Researcher: The target is a PucR family transcriptional regulator from Streptomyces, possibly a single domain of it, and the binder is a 65-residue minibinder.

Target sequence: MSAVDEQAAAPTAPAAEDPIDVGTIEATIAAALRSGTSSMHAGEIVDLERMLRGHIALLLPSARQAAERLWRGGIDWHRRTARLDGIERQTRQGLGDSTFSGLVQVQLLARDCLWLLDEYTMRVAP

Starting binder: MSRQRRRKRRRLRREFERLVERGELTYGALRRALIQWAEEVADEGPSDEVLADAFELFDEFVELL

The predicted pose of the binder on its target:
Amino acid sequence: MSAVDEQAAAPTAPAAEDPIDVGTIEATIAAALRSGTSSMHAGEIVDLERMLRGHIALLLPSARQAAERLWRGGIDWHRRTARLDGIERQTRQGLGDSTFSGLVQVQLLARDCLWLLDEYTMRVAP
Amino acid sequence: MSRQRRRKRRRLRREFERLVERGELTYGALRRALIQWAEEVADEGPSDEVLADAFELFDEFVELL
């Protein structure tokens, strides 16, 4: 095993100032959103859930810090805080008992992850 | 097929509308309602179209938050 391959956590540009690998997160989200009833088995659902939870954990602190910059009396603060609380609660839950419920949960995680990623990459004003 | 799809979608929409009417529309409540619905329909072999309908509704109501 080459140590260079394992230590190659220095991708070209995105990691220079920012440890978040947007491309990898986007790929996981896309895979989850493409998932369907005919192609999903418990193993794939568990793998996607695990990856999405990891991505969410990476993005949550940044989203919380951004929310802290909002005025606490404002609608934006309340809306974002409530959604962040919900996302955080969900990441502590396990998957359900049925394959379909697990698929729904993976797609919910993908939406959570996408919302966090958009927040991370988006500017407040054009 | 089409009738079953419409029934499942209508049932889910009604649950989300109840959350709005009761002043309980939160991200967590929408999420729990969707998961509960998914468990209720799981035995009926739901299609990808039913899945897509559910998330169209979910996204629609998330925009109201």

Where is the site?

Modeller: The binder's second and third helices cover a mostly helical patch of the target, where hydrophobic F100, L103, V104 and L108 lie beside charged R83, R111 and D112. All structures and binding effects here are computed, not measured.

Researcher: Each step mutates the template, the best binder so far. What about L34->I, in helix 2, where leucine touches target V104 and L108?

Modeller: Predicted affinity rises, and this becomes the template. Isoleucine keeps only L108, while binder Y27 moves its hydrogen bond from target D112 to R83. The contacts don't explain the gain.

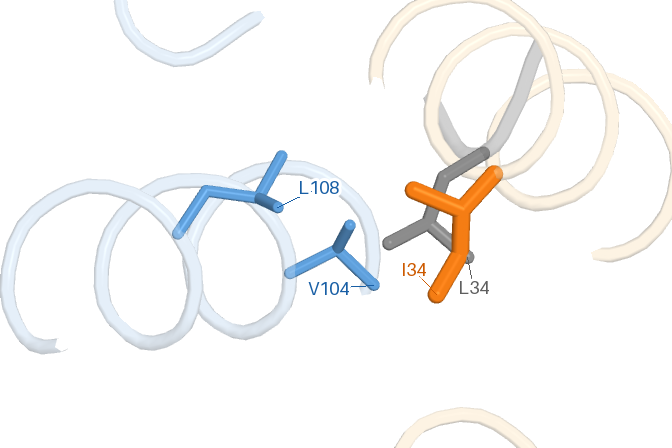
L34->I beside target V104 and L108, with the old side chain gray, the new one orange and target residues blue. Only one of the repeated predictions is pictured each time, with dashes for its possible hydrogen bonds; the text counts only contacts that most of the models share.

Researcher: And L51->E, in helix 3? That leucine rests against target F100, L103 and V104.

Modeller: It is predicted to impair binding. Glutamate hydrogen-bonds to target T37, but loses V104 and costs binder D48 one of its own bonds to T37. A charge probably suits this greasy patch poorly.

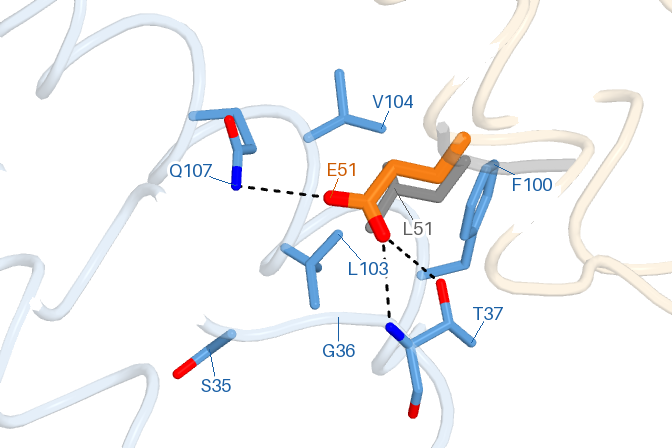
L51->E with target T37, F100, L103 and V104.

Researcher: A38->L enlarges a helix 2 alanine that meets target F100 and V104.

Modeller: It underperforms in silico. Leucine touches the same pair, but binder I34 comes off target L108. The extra bulk may hold the helix away.

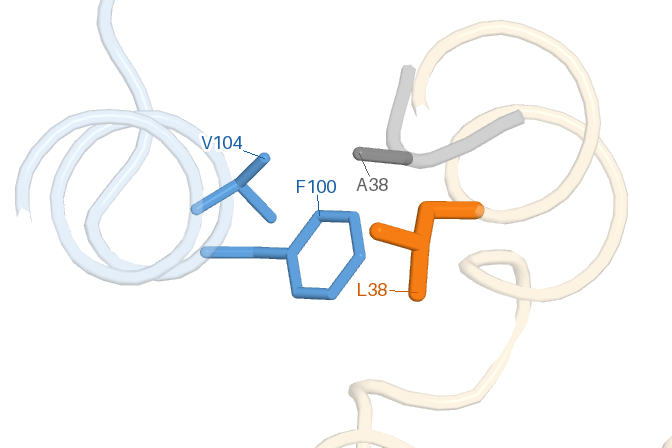
A38->L with target F100 and V104.

Researcher: What does F58->T do? This helix 3 ring lies against target L108 and R111.

Modeller: Predicted affinity falls sharply. Threonine makes no lasting contact, probably because it is too short to reach the surface the ring covered.

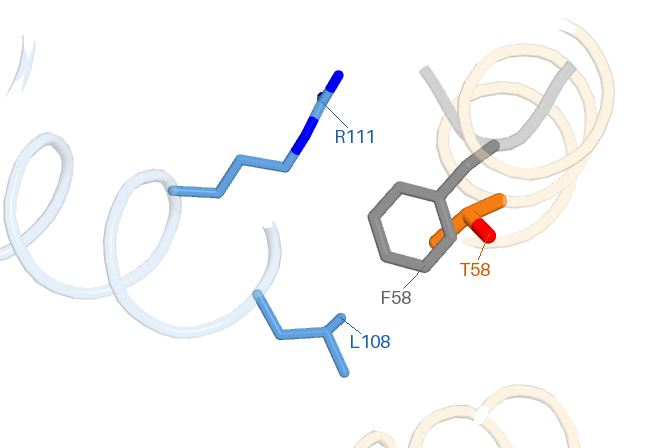
F58->T with target L108 and R111.

Researcher: F55->M replaces the ring a turn earlier, which contacts target V104, Q107, L108 and R111.

Modeller: That is predicted to be neutral, so the template stays. Methionine keeps all but V104, suggesting that a long, flexible hydrophobic chain can stand in here.

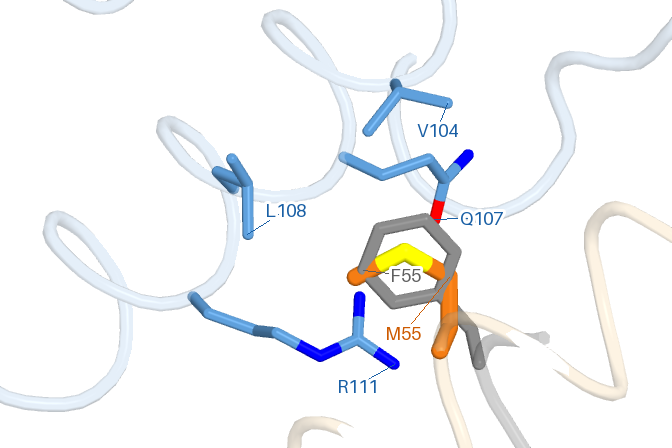
F55->M with target V104, Q107, L108 and R111.

Researcher: What about I34->V, shortening the isoleucine on target L108?

Modeller: Predicted affinity holds level, and isoleucine stays. Valine touches both V104 and L108. Like isoleucine, it branches at the beta carbon, so shape may matter more than length.

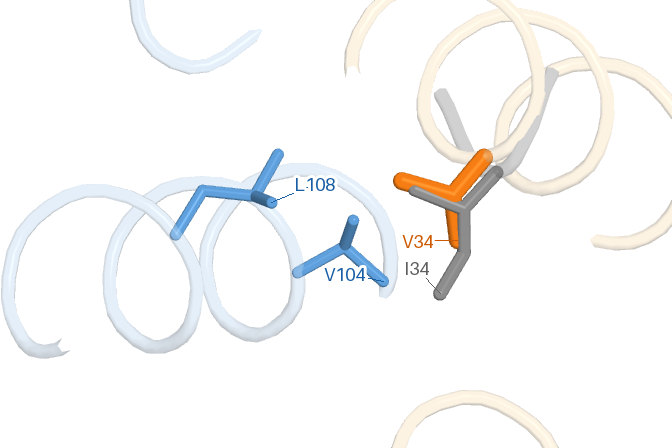
I34->V with target V104 and L108.

Researcher: W37->P changes a helix 2 tryptophan that leans on target F100.

Modeller: It is predicted to be strongly deleterious. Proline has no stable contact, the binder shifts, and its R31 loses a salt bridge to target D112. Proline both removes the ring and tends to disrupt helices, and either could be responsible.

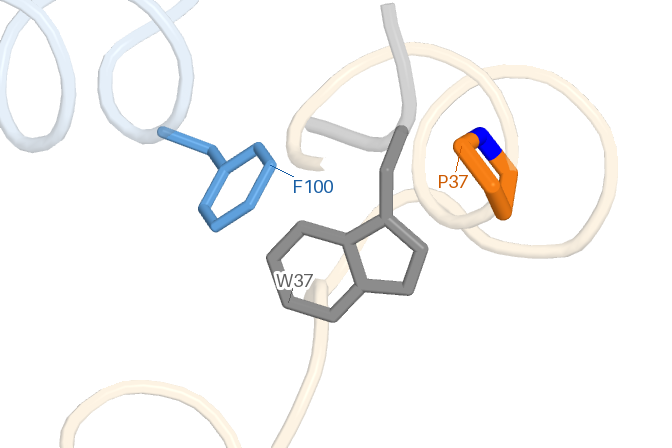
W37->P with target F100.

Researcher: And Y27->Q? This helix 2 tyrosine lies against target R83 and hydrogen-bonds to it.

Modeller: Predicted affinity drops steeply. In a shifted pose, glutamine touches target G86 and bonds to D112 and the I87 backbone, while binder R31 loses its salt bridge. The new hydrogen bonds apparently cannot replace the ring against R83.

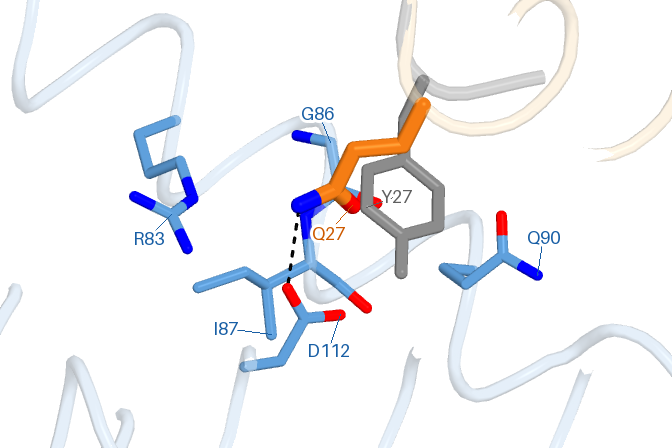
Y27->Q with target R83, G86, I87 and D112, the old binder laid onto the new pose.

Researcher: E39->L alters a helix 2 glutamate that only grazes target S101.

Modeller: The mutation is predicted to impair binding. Leucine settles against S101, but binder I34 loses target L108. This polar edge probably offers a hydrophobic group little.

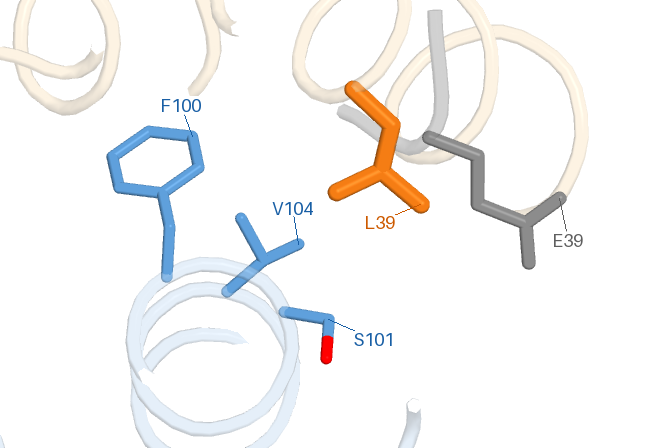
E39->L with target F100, S101 and V104.

Researcher: How does F58->S fare, at the ring on target L108 and R111?

Modeller: It underperforms in silico. Serine, like threonine, holds neither residue, which again points to lost hydrophobic cover. The contacts don't show why its penalty is smaller.

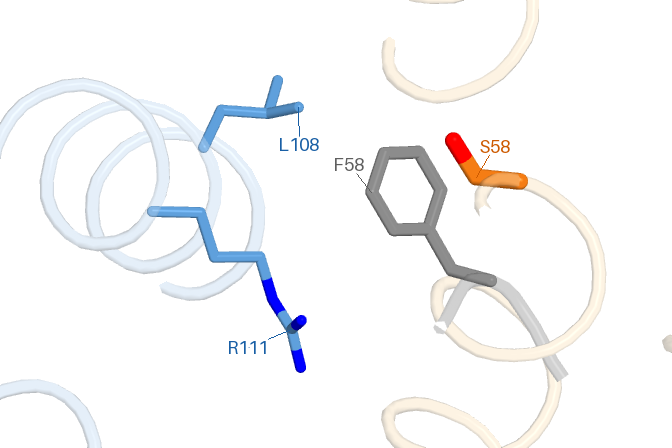
F58->S with target L108 and R111.

Researcher: And F58->Y, facing the same pair?

Modeller: This is predicted to be neutral, and phenylalanine stays. Tyrosine preserves both contacts, so the ring seems to be what counts.

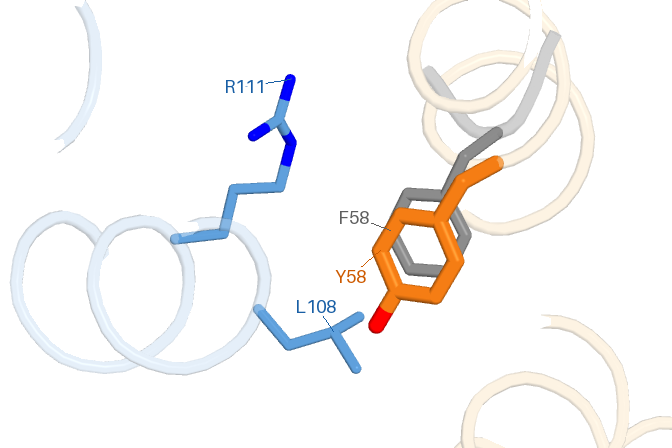
F58->Y with target L108 and R111.

Researcher: L51->I reshapes the side chain on target F100, L103 and V104.

Modeller: Predicted affinity is about unchanged, leaving the template as it is. Isoleucine keeps F100 and L103, and its similar hydrophobic bulk probably suffices. Binder D48 loses its bonds to target T37 and finds the S39 backbone, at no evident net cost.

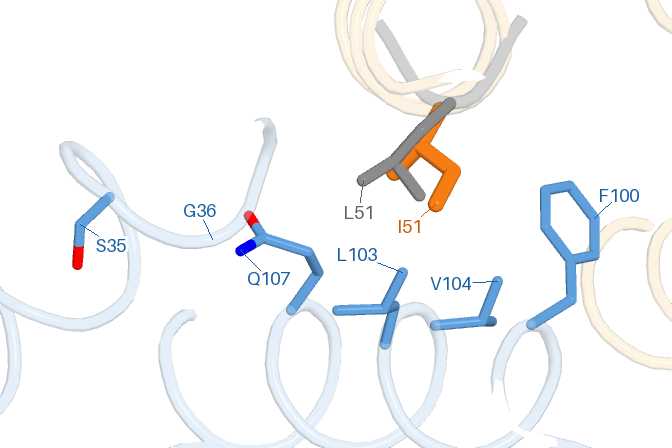
L51->I with target F100, L103 and V104.

Researcher: What about L51->H, against those same residues?

Modeller: It is predicted to be deleterious. Histidine touches target F100, L103 and Q107 but not V104. Isoleucine also lost V104 without penalty, so polarity is the likelier problem, as with glutamate.

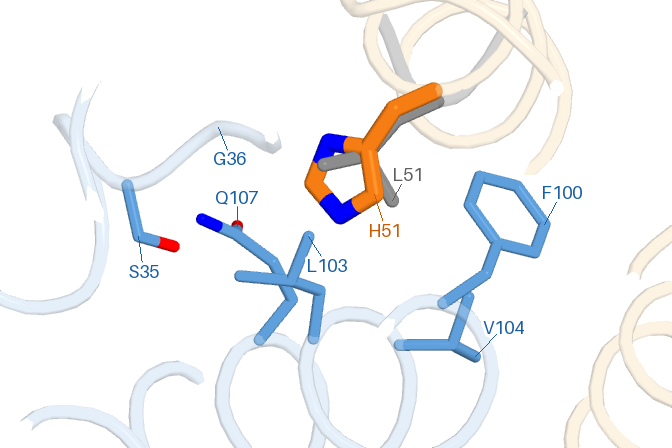
L51->H with target F100, L103, V104 and Q107.

Researcher: D43->S is in a binder loop, where aspartate has no lasting contact with the target.

Modeller: It is predicted to be neutral and is not kept. Serine also stays clear of the target, which likely explains the indifference.

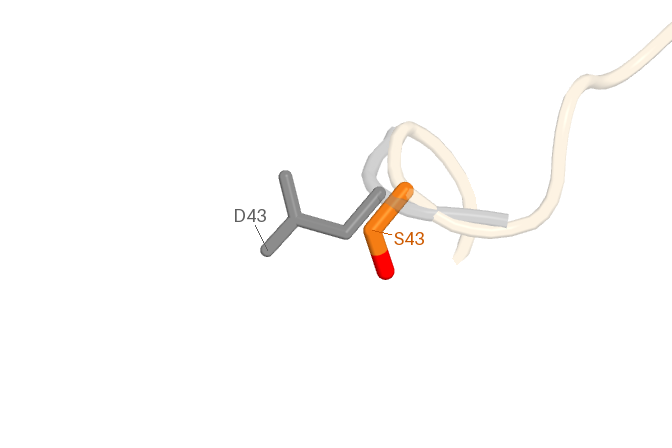
D43->S, with no target residue near enough to draw.

Researcher: D59->I replaces a helix 3 aspartate that forms a salt bridge with target R111.

Modeller: Predicted affinity hardly moves, and aspartate stays. Isoleucine touches target Q107 instead, but the binder adopts a different pose, so this says little about the bridge's worth in the original one.

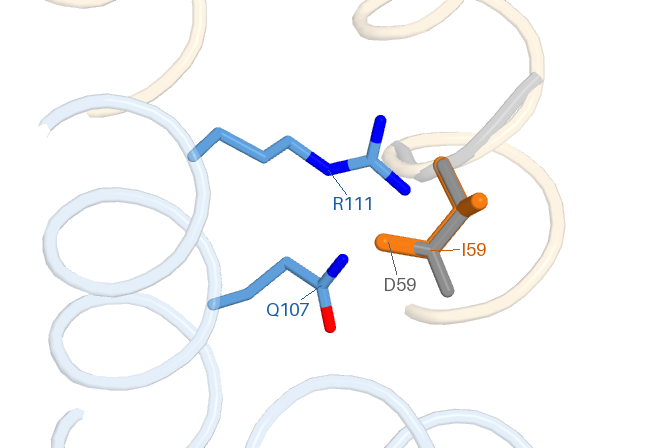
D59->I with target Q107 and R111, the old binder laid onto the new pose.

Researcher: And Y27->H, where tyrosine contacts target R83?

Modeller: It underperforms badly in silico. Histidine leaves R83 for target G86, I87 and Q90 and bonds to D112. The pose shifts, and binder W37 loses target F100. As with glutamine, a smaller polar group seems unable to hold the binder in place.

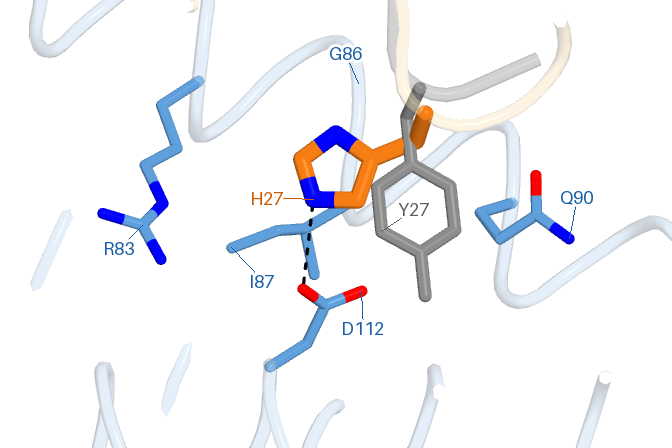
Y27->H with target R83, G86, I87, Q90 and D112, the old binder laid onto the new pose.

Researcher: R31->Q is in helix 2. The arginine touches target Q90 and L108, forms a salt bridge with D112 and sits near R83.

Modeller: It is predicted to improve binding and becomes the template. Glutamine keeps Q90 and L108 and hydrogen-bonds to D112, as binder Y27 now does too. Removing a positive charge near target R83 probably outweighs losing the salt bridge.

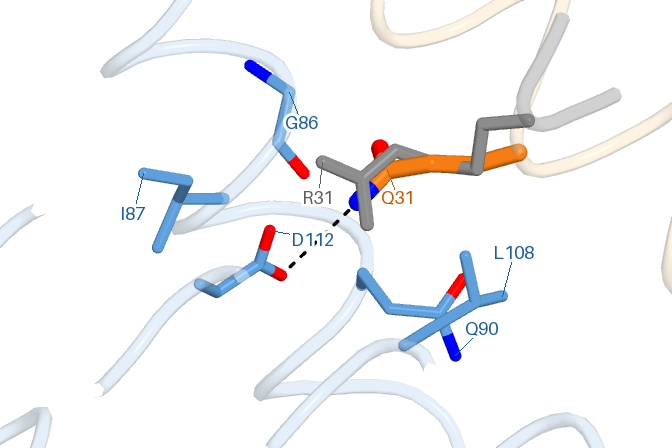
R31->Q with target Q90, L108 and D112.

Researcher: Which design comes out best overall?

Modeller: The one carrying R31->Q/L34->I, which far outperforms the start in silico and has a confidently predicted interface.

Final binder: MSRQRRRKRRRLRREFERLVERGELTYGALQRAIIQWAEEVADEGPSDEVLADAFELFDEFVELL

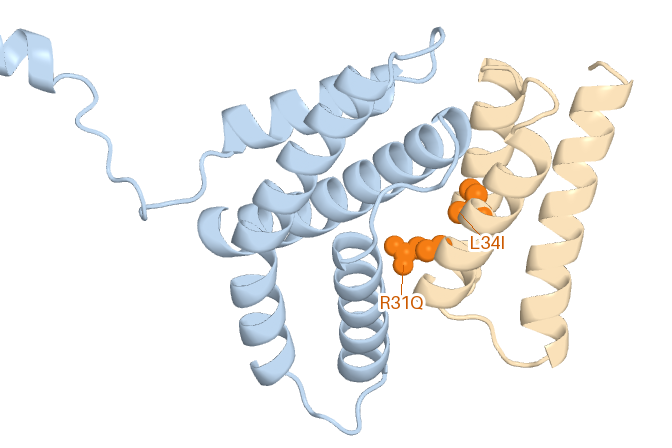
The final complex, with the target pale blue, the binder pale orange and the side chains changed from the start as orange spheres.

Researcher: So what does this target want from a binder?

Modeller: The predictions favor hydrophobic cover over target F100, L103, V104 and L108. On the binder, that means isoleucine or valine at 34, a small residue at 38, leucine or isoleucine at 51, phenylalanine or methionine at 55, and an aromatic ring at 58. Tryptophan at 37 is worth keeping, though proline is the only comparison.

At the polar edge, they favor binder Y27 against target R83 and uncharged Q31 bonding to target D112. Glutamate beats leucine at 39, and in the final model it hydrogen-bonds to target S101 and the D97 backbone.

They disfavor a positive charge near target R83 and, in the binder, proline at 37, added bulk at 38, polar groups at 51, and smaller polar replacements for the rings at 27 and 58.